# Editing a nanobody against a KTSC domain-containing protein

The starting design is a nanobody that meets its target, a KTSC domain-containing protein, with all three binding loops (the CDRs) and a little framework. Every verdict on binding here, like every structure, comes from computation rather than measurement.

Target sequence: MEKEDKRRVIHVEMKATGKHRYFASPAAIYDVFPSQELGIARQSLLNYWQKTEEPYENAICIIRKGELERKRKGKPNE

Starting nanobody: EVQLVESGGGLVQPGRSLTLSCAASGFTFSDVIMGWYRQAPGKQRELVAAIFGDFTVYADSVKGRFTISRDNAKNSIYLQMNSLRPEDTALYYCALEEVPGDDTPGQPKTYWGQGTQVTVSS

Numbering runs sequentially along each chain, not by an antibody scheme. In CDR1, Ile33 rests on target Asn58. In CDR2, Phe52 covers target Gln36 and Gly39, and Phe55 lies against target Gln36, Glu37 and Ile60. Binder Leu47 and Val57 meet the target loop around Ala16. CDR3 stretches from a hydrogen bond between its Glu97 and the backbone of target Ala59, past the strand residues Tyr56 and Asn58, to the target's helical Ser44, Tyr48 and Lys51.

Each mutant is built on the best design so far, the incumbent, and compared with it.

1. With prolines 105 and 108 both changed to glycine, the target is predicted to be engaged less well than by the incumbent. Pro105 lies against target Asn47, Tyr48 and Lys51, and Pro108 against target Tyr56, Glu57 and Asn58. Gly105 only grazes the target, and Gly108 finds no lasting contact. Losing both rings probably costs CDR3 surface and stiffness, and the starting design stays.

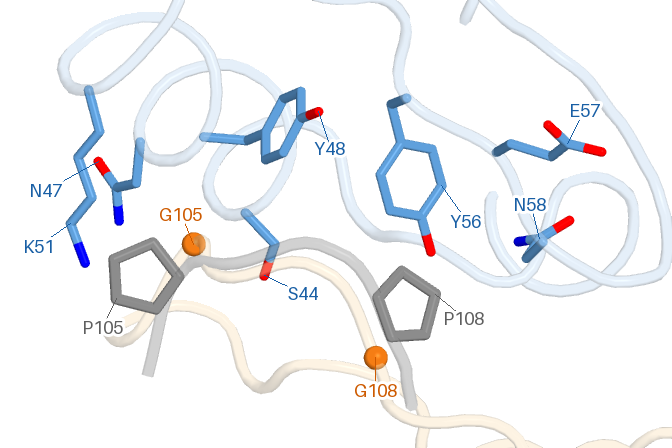
Prolines 105 and 108 to glycine, with old side chains gray, new ones orange, and target residues including Tyr48, Lys51 and Tyr56 blue. Dashes in these pictures mark polar contacts in a single prediction; some don't hold up in repeat predictions, and the text doesn't count them.

2. For the isoleucine 33 to asparagine mutant, the modelled interface binds far worse. Ile33 sits against target Asn58, whereas the mutant cannot be placed reliably on the target at all. As this is a lone edit, it suggests that the site needs a hydrophobic side chain, which a polar amide cannot replace.

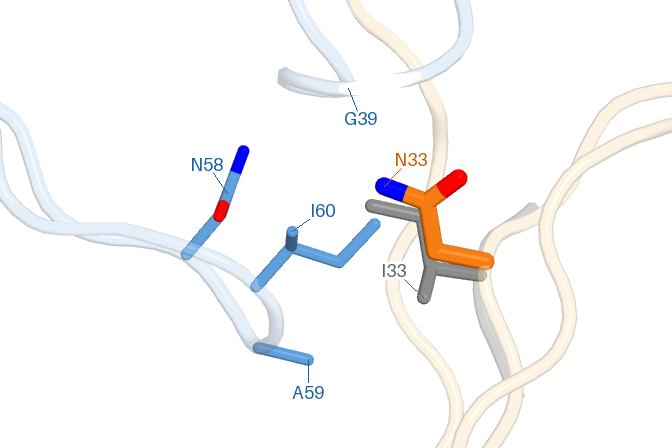
Isoleucine 33 to asparagine, beside target Gly39, Asn58, Ala59 and Ile60.

3. With valine 99 to isoleucine and glycine 101 to threonine, the binder's predicted hold on the target is weaker. Val99 only brushes target Gly39, while the Gly101 backbone hydrogen-bonds to target Ser44. The extra bulk may distort this part of CDR3, but the mutant has no trustworthy pose to confirm that or to separate the edits.

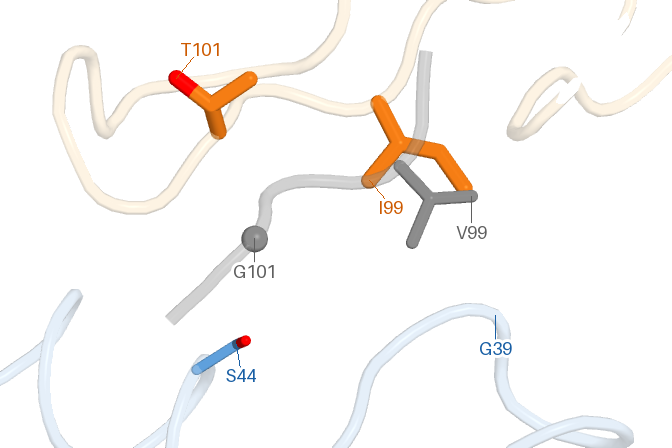
Valine 99 to isoleucine and glycine 101 to threonine, with target Gly39 and Ser44.

4. Changing aspartate 102 and glutamine 107 both to proline is expected to give weaker binding than the incumbent's. Asp102 hydrogen-bonds to target Ser44 and Asn47, and Gln107 to target Tyr48 and the Glu57 backbone. The prolines make only glancing contact, and binder Pro105 slips off target Asn47. The lost bonds are a plausible cost, with nothing gained to offset them.

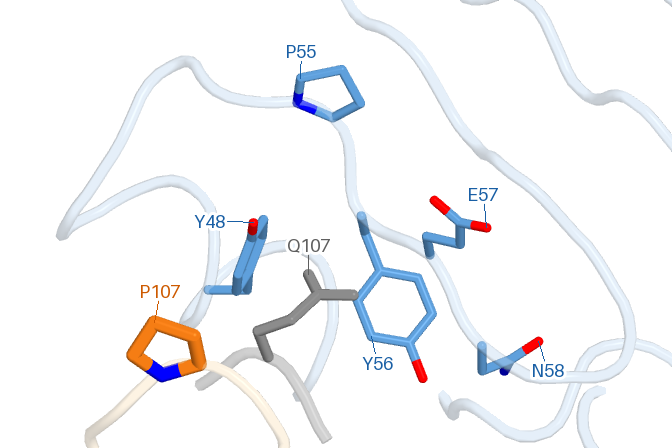
Glutamine 107 to proline, near target Tyr48, Tyr56 and Glu57.

5. Taken together, phenylalanine 55 to asparagine and proline 100 to leucine give a mutant computed to bind more weakly. Asn55 keeps none of the ring's packing on target Gln36, Glu37 and Ile60. Leu100 trades target Tyr56 for Ser44 and a backbone bond to Ala41. The binder shifts, gaining some packing elsewhere but losing hydrogen bonds from its Phe52 and Asp102. Either edit could be responsible.

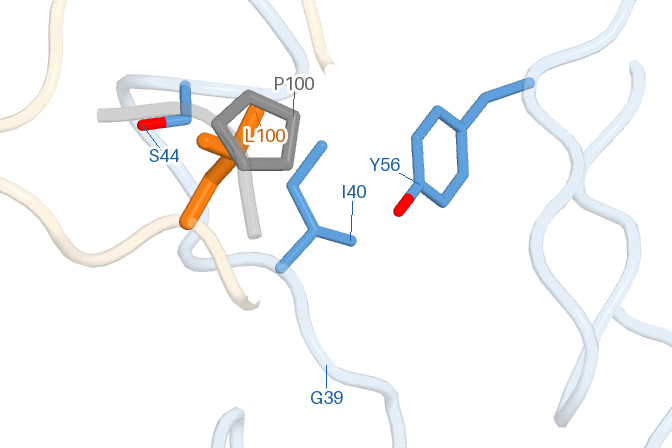
Proline 100 to leucine, with target Gly39, Ile40, Ser44 and Tyr56.

6. With phenylalanine 52 to tyrosine, the prediction is that the binder may well bind more avidly. Tyr52 does what Phe52 does, covering target Gln36 and Gly39 and making a backbone hydrogen bond to Gln36. The added hydroxyl has no evident partner, so the contacts do not explain the gain. This mutant becomes the incumbent.

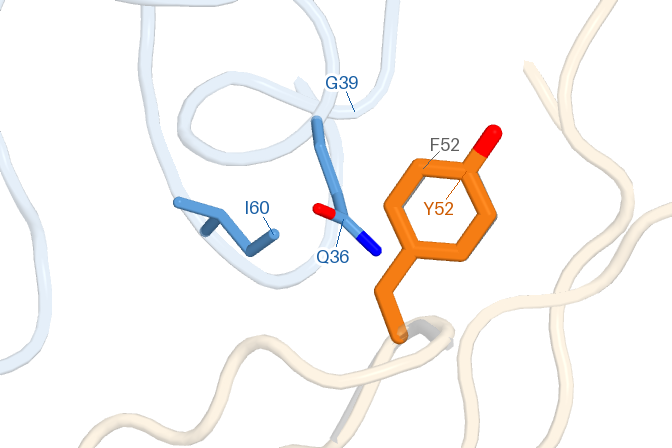
Phenylalanine 52 to tyrosine, beside target Gln36, Gly39 and Ile60.

7. With glutamine 107 to glycine in place, modelled engagement of the target is worse than the incumbent's. The glutamine hydrogen-bonds to target Tyr48 and the Glu57 backbone, while glycine merely skims target Tyr48 and Tyr56. Binder Pro105 also loses target Asn47. Glycine likely removes an anchor while making the loop floppier.

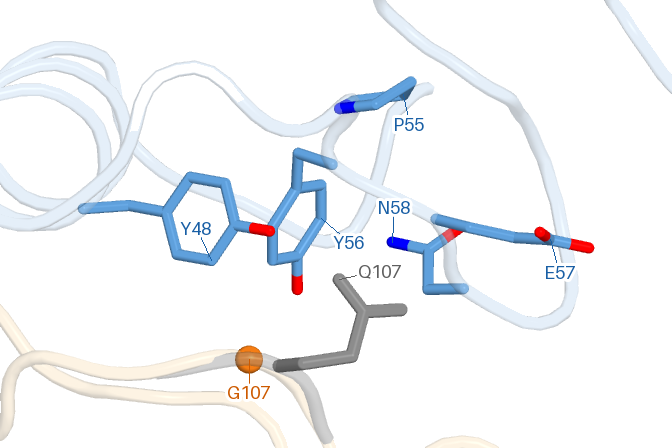
Glutamine 107 to glycine, near target Tyr48, Tyr56 and Glu57.

8. For the mutant with valine 57 to glycine and proline 100 to aspartate, the interface is predicted to bind far worse. In the incumbent, Val57 touches target Ala16, and Pro100 nestles against target Ile40 and Tyr56 with a backbone bond to Ser44. No dependable pose emerges afterwards. Stripping one hydrophobic contact and putting a charge into another could both hurt.

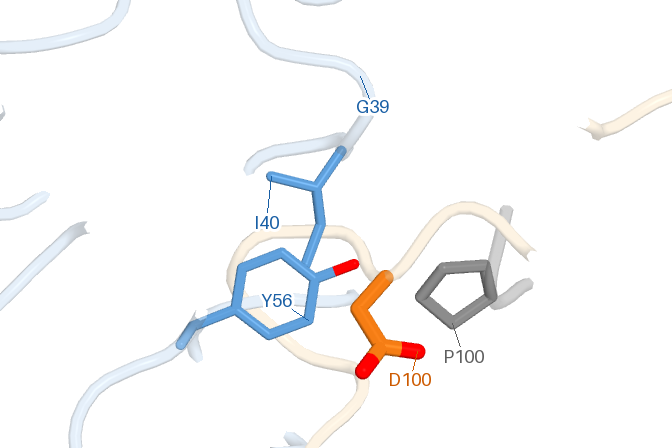
Proline 100 to aspartate, overlaid on the earlier pose, with target Gly39, Ile40 and Tyr56.

9. With tyrosine 58 to leucine and aspartate 102 to proline, the binder's computed hold is stronger. Binder residue 58 only brushes target Ala16 in either form. Pro102 keeps a backbone bond to target Asn47 but gives up Gln43 and Ser44, and binder Gly101 loses its bond to that serine too. These losses do not explain a gain, though proline may usefully stiffen CDR3. Neither edit is isolated, and both carry forward.

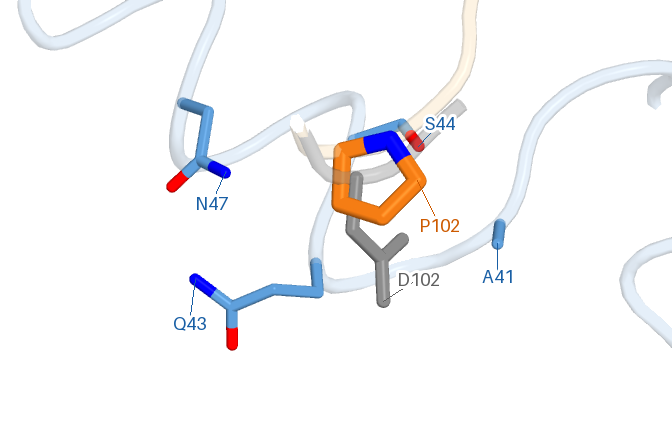
Aspartate 102 to proline, with target Ala41, Gln43, Ser44 and Asn47.

10. Glutamate 97 to aspartate, paired with glutamine 107 to proline, is expected to give stronger binding than the incumbent's. The shorter Asp97 no longer packs against target Ala59, but still bonds to its backbone and touches Asn58. Pro107 abandons glutamine's hydrogen bonds to the target, and the neighbouring prolines lose some packing. In exchange, binder Ile33 reaches target Gly39 and Ile60, and framework Tyr37 hydrogen-bonds to target Lys15. Perhaps the shorter acid lets the nanobody's body settle closer, but the credit cannot be divided. Both edits join the incumbent.

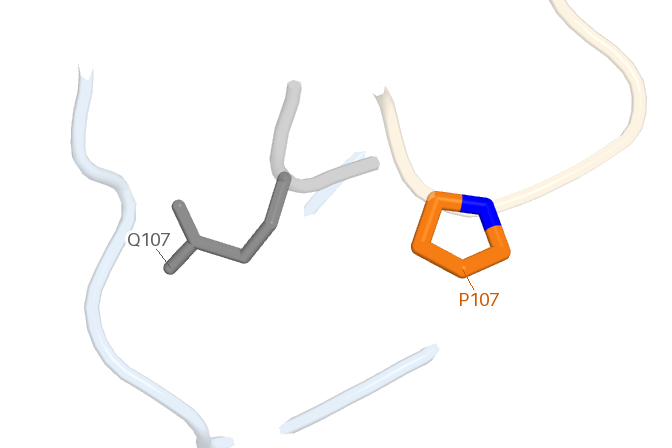
Glutamine 107 to proline, with the old binder overlaid on the new pose and no target residue near enough to draw.

11. All told, the mutant with proline 100 to phenylalanine and proline 105 to glutamate is predicted to bind far more weakly. Phe100 keeps target Ile40 and leans on Ser44 and Tyr48, but loses Tyr56 and the backbone bond to Ser44. Glu105 drops proline's faint contact with target Lys51. A larger ring apparently cannot make up for the loop shape these prolines may enforce.

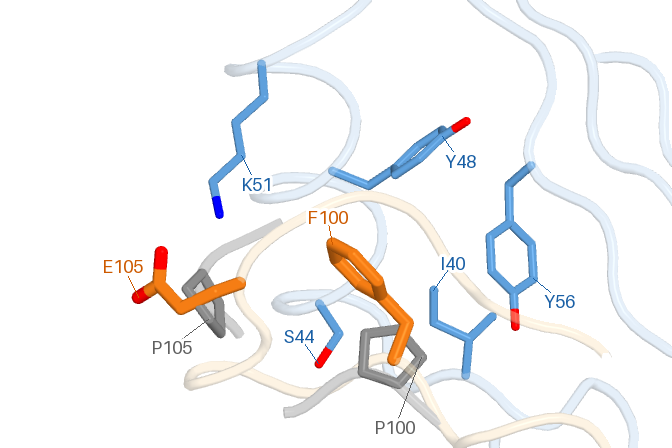
Proline 100 to phenylalanine and proline 105 to glutamate, with target Ile40, Ser44, Tyr48, Lys51 and Tyr56.

12. With aspartate 97 to histidine and proline 100 to serine, the binder is modelled to bind far less avidly. Asp97 bonds to the backbone of target Ala59 and Pro100 fits against target Ile40 and Tyr56, but the mutant's placement is too uncertain to read. Histidine may be too bulky for the first job, or serine too polar and flexible for the second.

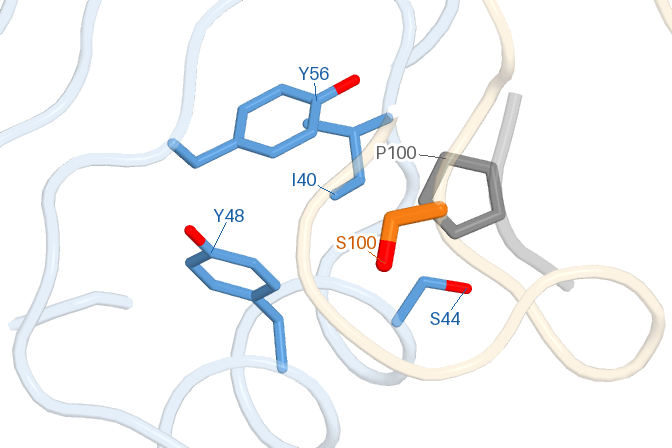
Proline 100 to serine, overlaid on the earlier pose, with target Ile40, Ser44, Tyr48 and Tyr56.

13. With aspartate 97 to proline in place, predicted engagement is far worse than the incumbent's. Aspartate rests on target Asn58 and bonds to the Ala59 backbone, while the mutant finds no convincing pose. Proline's side chain cannot make that bond, and its ring may also distort the base of CDR3.

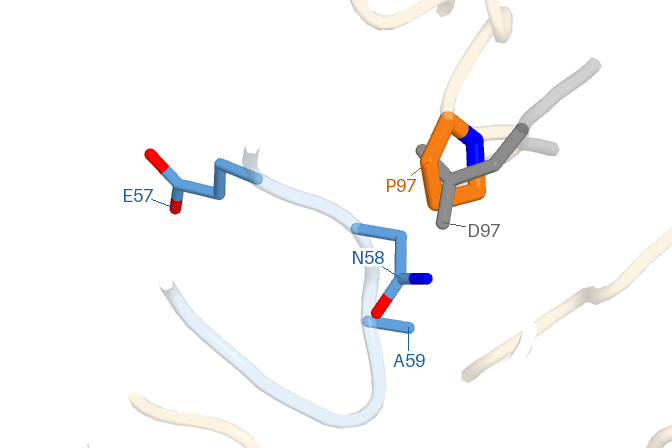
Aspartate 97 to proline, overlaid on the earlier pose, with target Glu57, Asn58 and Ala59.

14. For the mutant with isoleucine 33 to threonine and proline 105 to glutamine, the computed interface binds far worse. Thr33 touches target Ala59 and Ile60 but lets go of Gly39 and Asn58, and Gln105 loses proline's light touch on target Lys51. CDR3 gains backbone bonds to that lysine, while binder Tyr52 and Asp60 lose theirs to target Gln36 and Ala16. This echoes the polar edit in mutant 2, although position 105 may contribute.

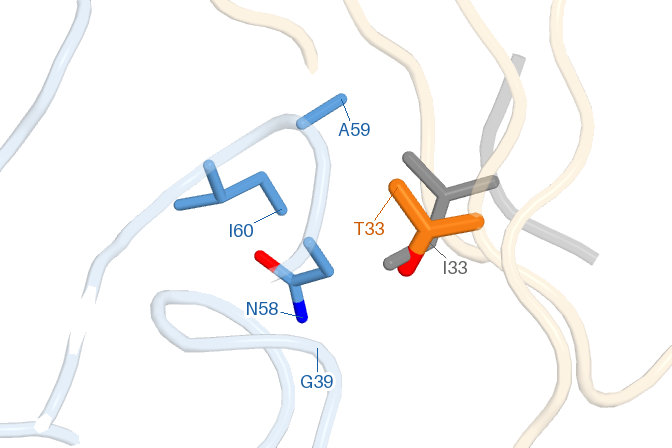
Isoleucine 33 to threonine, beside target Gly39, Asn58, Ala59 and Ile60.

15. With alanine 50 to valine and phenylalanine 55 to glutamate, the binder's predicted hold is far weaker. Ala50 just reaches target Ala59 and Ile60, and Phe55 spans target Gln36, Glu37 and Ile60. The mutant has no reliable placement. Swapping a ring for a negative charge beside target Glu37 looks unfavorable, though valine could also crowd the interface.

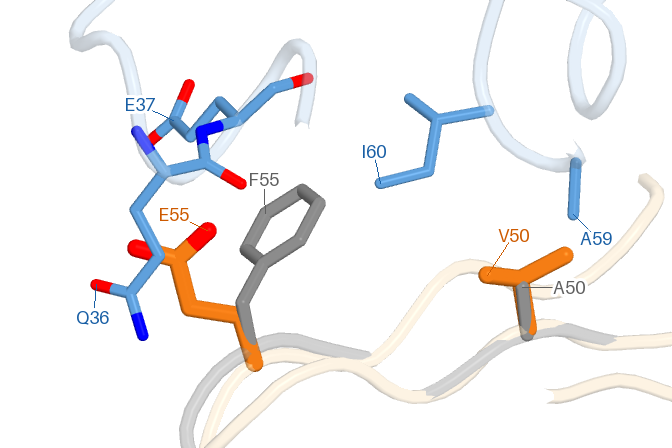
Alanine 50 to valine and phenylalanine 55 to glutamate, overlaid on the earlier pose, with target Gln36, Glu37, Ala59 and Ile60.

16. Changing alanine 50 and tyrosine 52 both to valine is expected to give far weaker binding than the incumbent's. Val50 now presses on target Ile60, and Val52 still touches target Gln36 and Gly39 but lacks tyrosine's backbone bond. Binder Tyr37 and Leu47 both lose target Lys15. Extra bulk at 50 may prop the framework away, or the missing ring at 52 may unsettle CDR2.

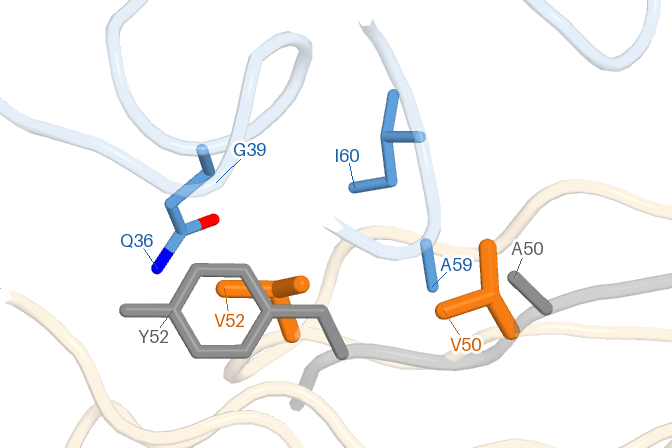
Alanine 50 and tyrosine 52 to valine, with target Gln36, Gly39, Ala59 and Ile60.

The best design is mutant 10, with a confidently modelled interface and far better predicted binding than the start. It carries phenylalanine 52 to tyrosine, tyrosine 58 to leucine, glutamate 97 to aspartate, aspartate 102 to proline and glutamine 107 to proline.

Final nanobody: EVQLVESGGGLVQPGRSLTLSCAASGFTFSDVIMGWYRQAPGKQRELVAAIYGDFTVLADSVKGRFTISRDNAKNSIYLQMNSLRPEDTALYYCALDEVPGPDTPGPPKTYWGQGTQVTVSS

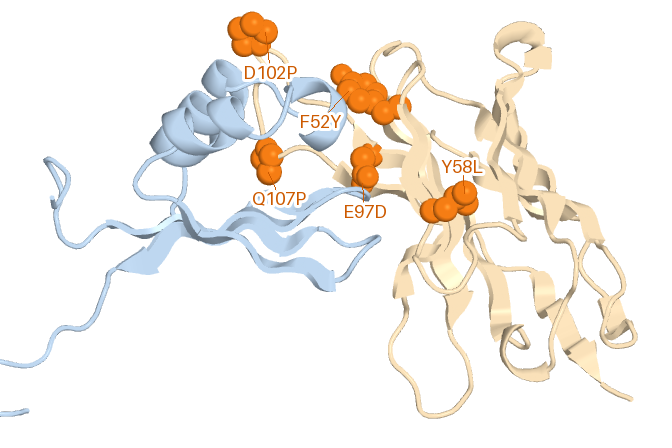
The final complex, with the target pale blue, the binder pale orange and the side chains that differ from the start as orange spheres.

The predictions favor a binder that covers target Gly39, Asn58 and Ile60 with a hydrophobic isoleucine at 33, and target Gln36 with aromatic rings at 52 and 55, preferably tyrosine at 52. They favor an acid at 97 that bonds to the backbone of target Ala59, and a compact proline at 100 against target Ile40 and Tyr56. The evidence for 55 and 100 comes only from paired edits. Framework Tyr37, Leu47 and Asp60, with Val57, complete the interface along the target loop from Lys15 to Thr17.

The predictions discourage polar residues at 33, proline at 97, glycine substitutions from 105 to 108 and, less certainly, extra bulk at 50. Prolines at 102 and 107 depend on context: they lose when introduced together, yet each is part of a gain with another partner. Giving up hydrogen bonds in that stretch of CDR3 appears acceptable in some combinations, while the contacts around binder positions 33, 52, 55, 97 and 100 are the ones to protect.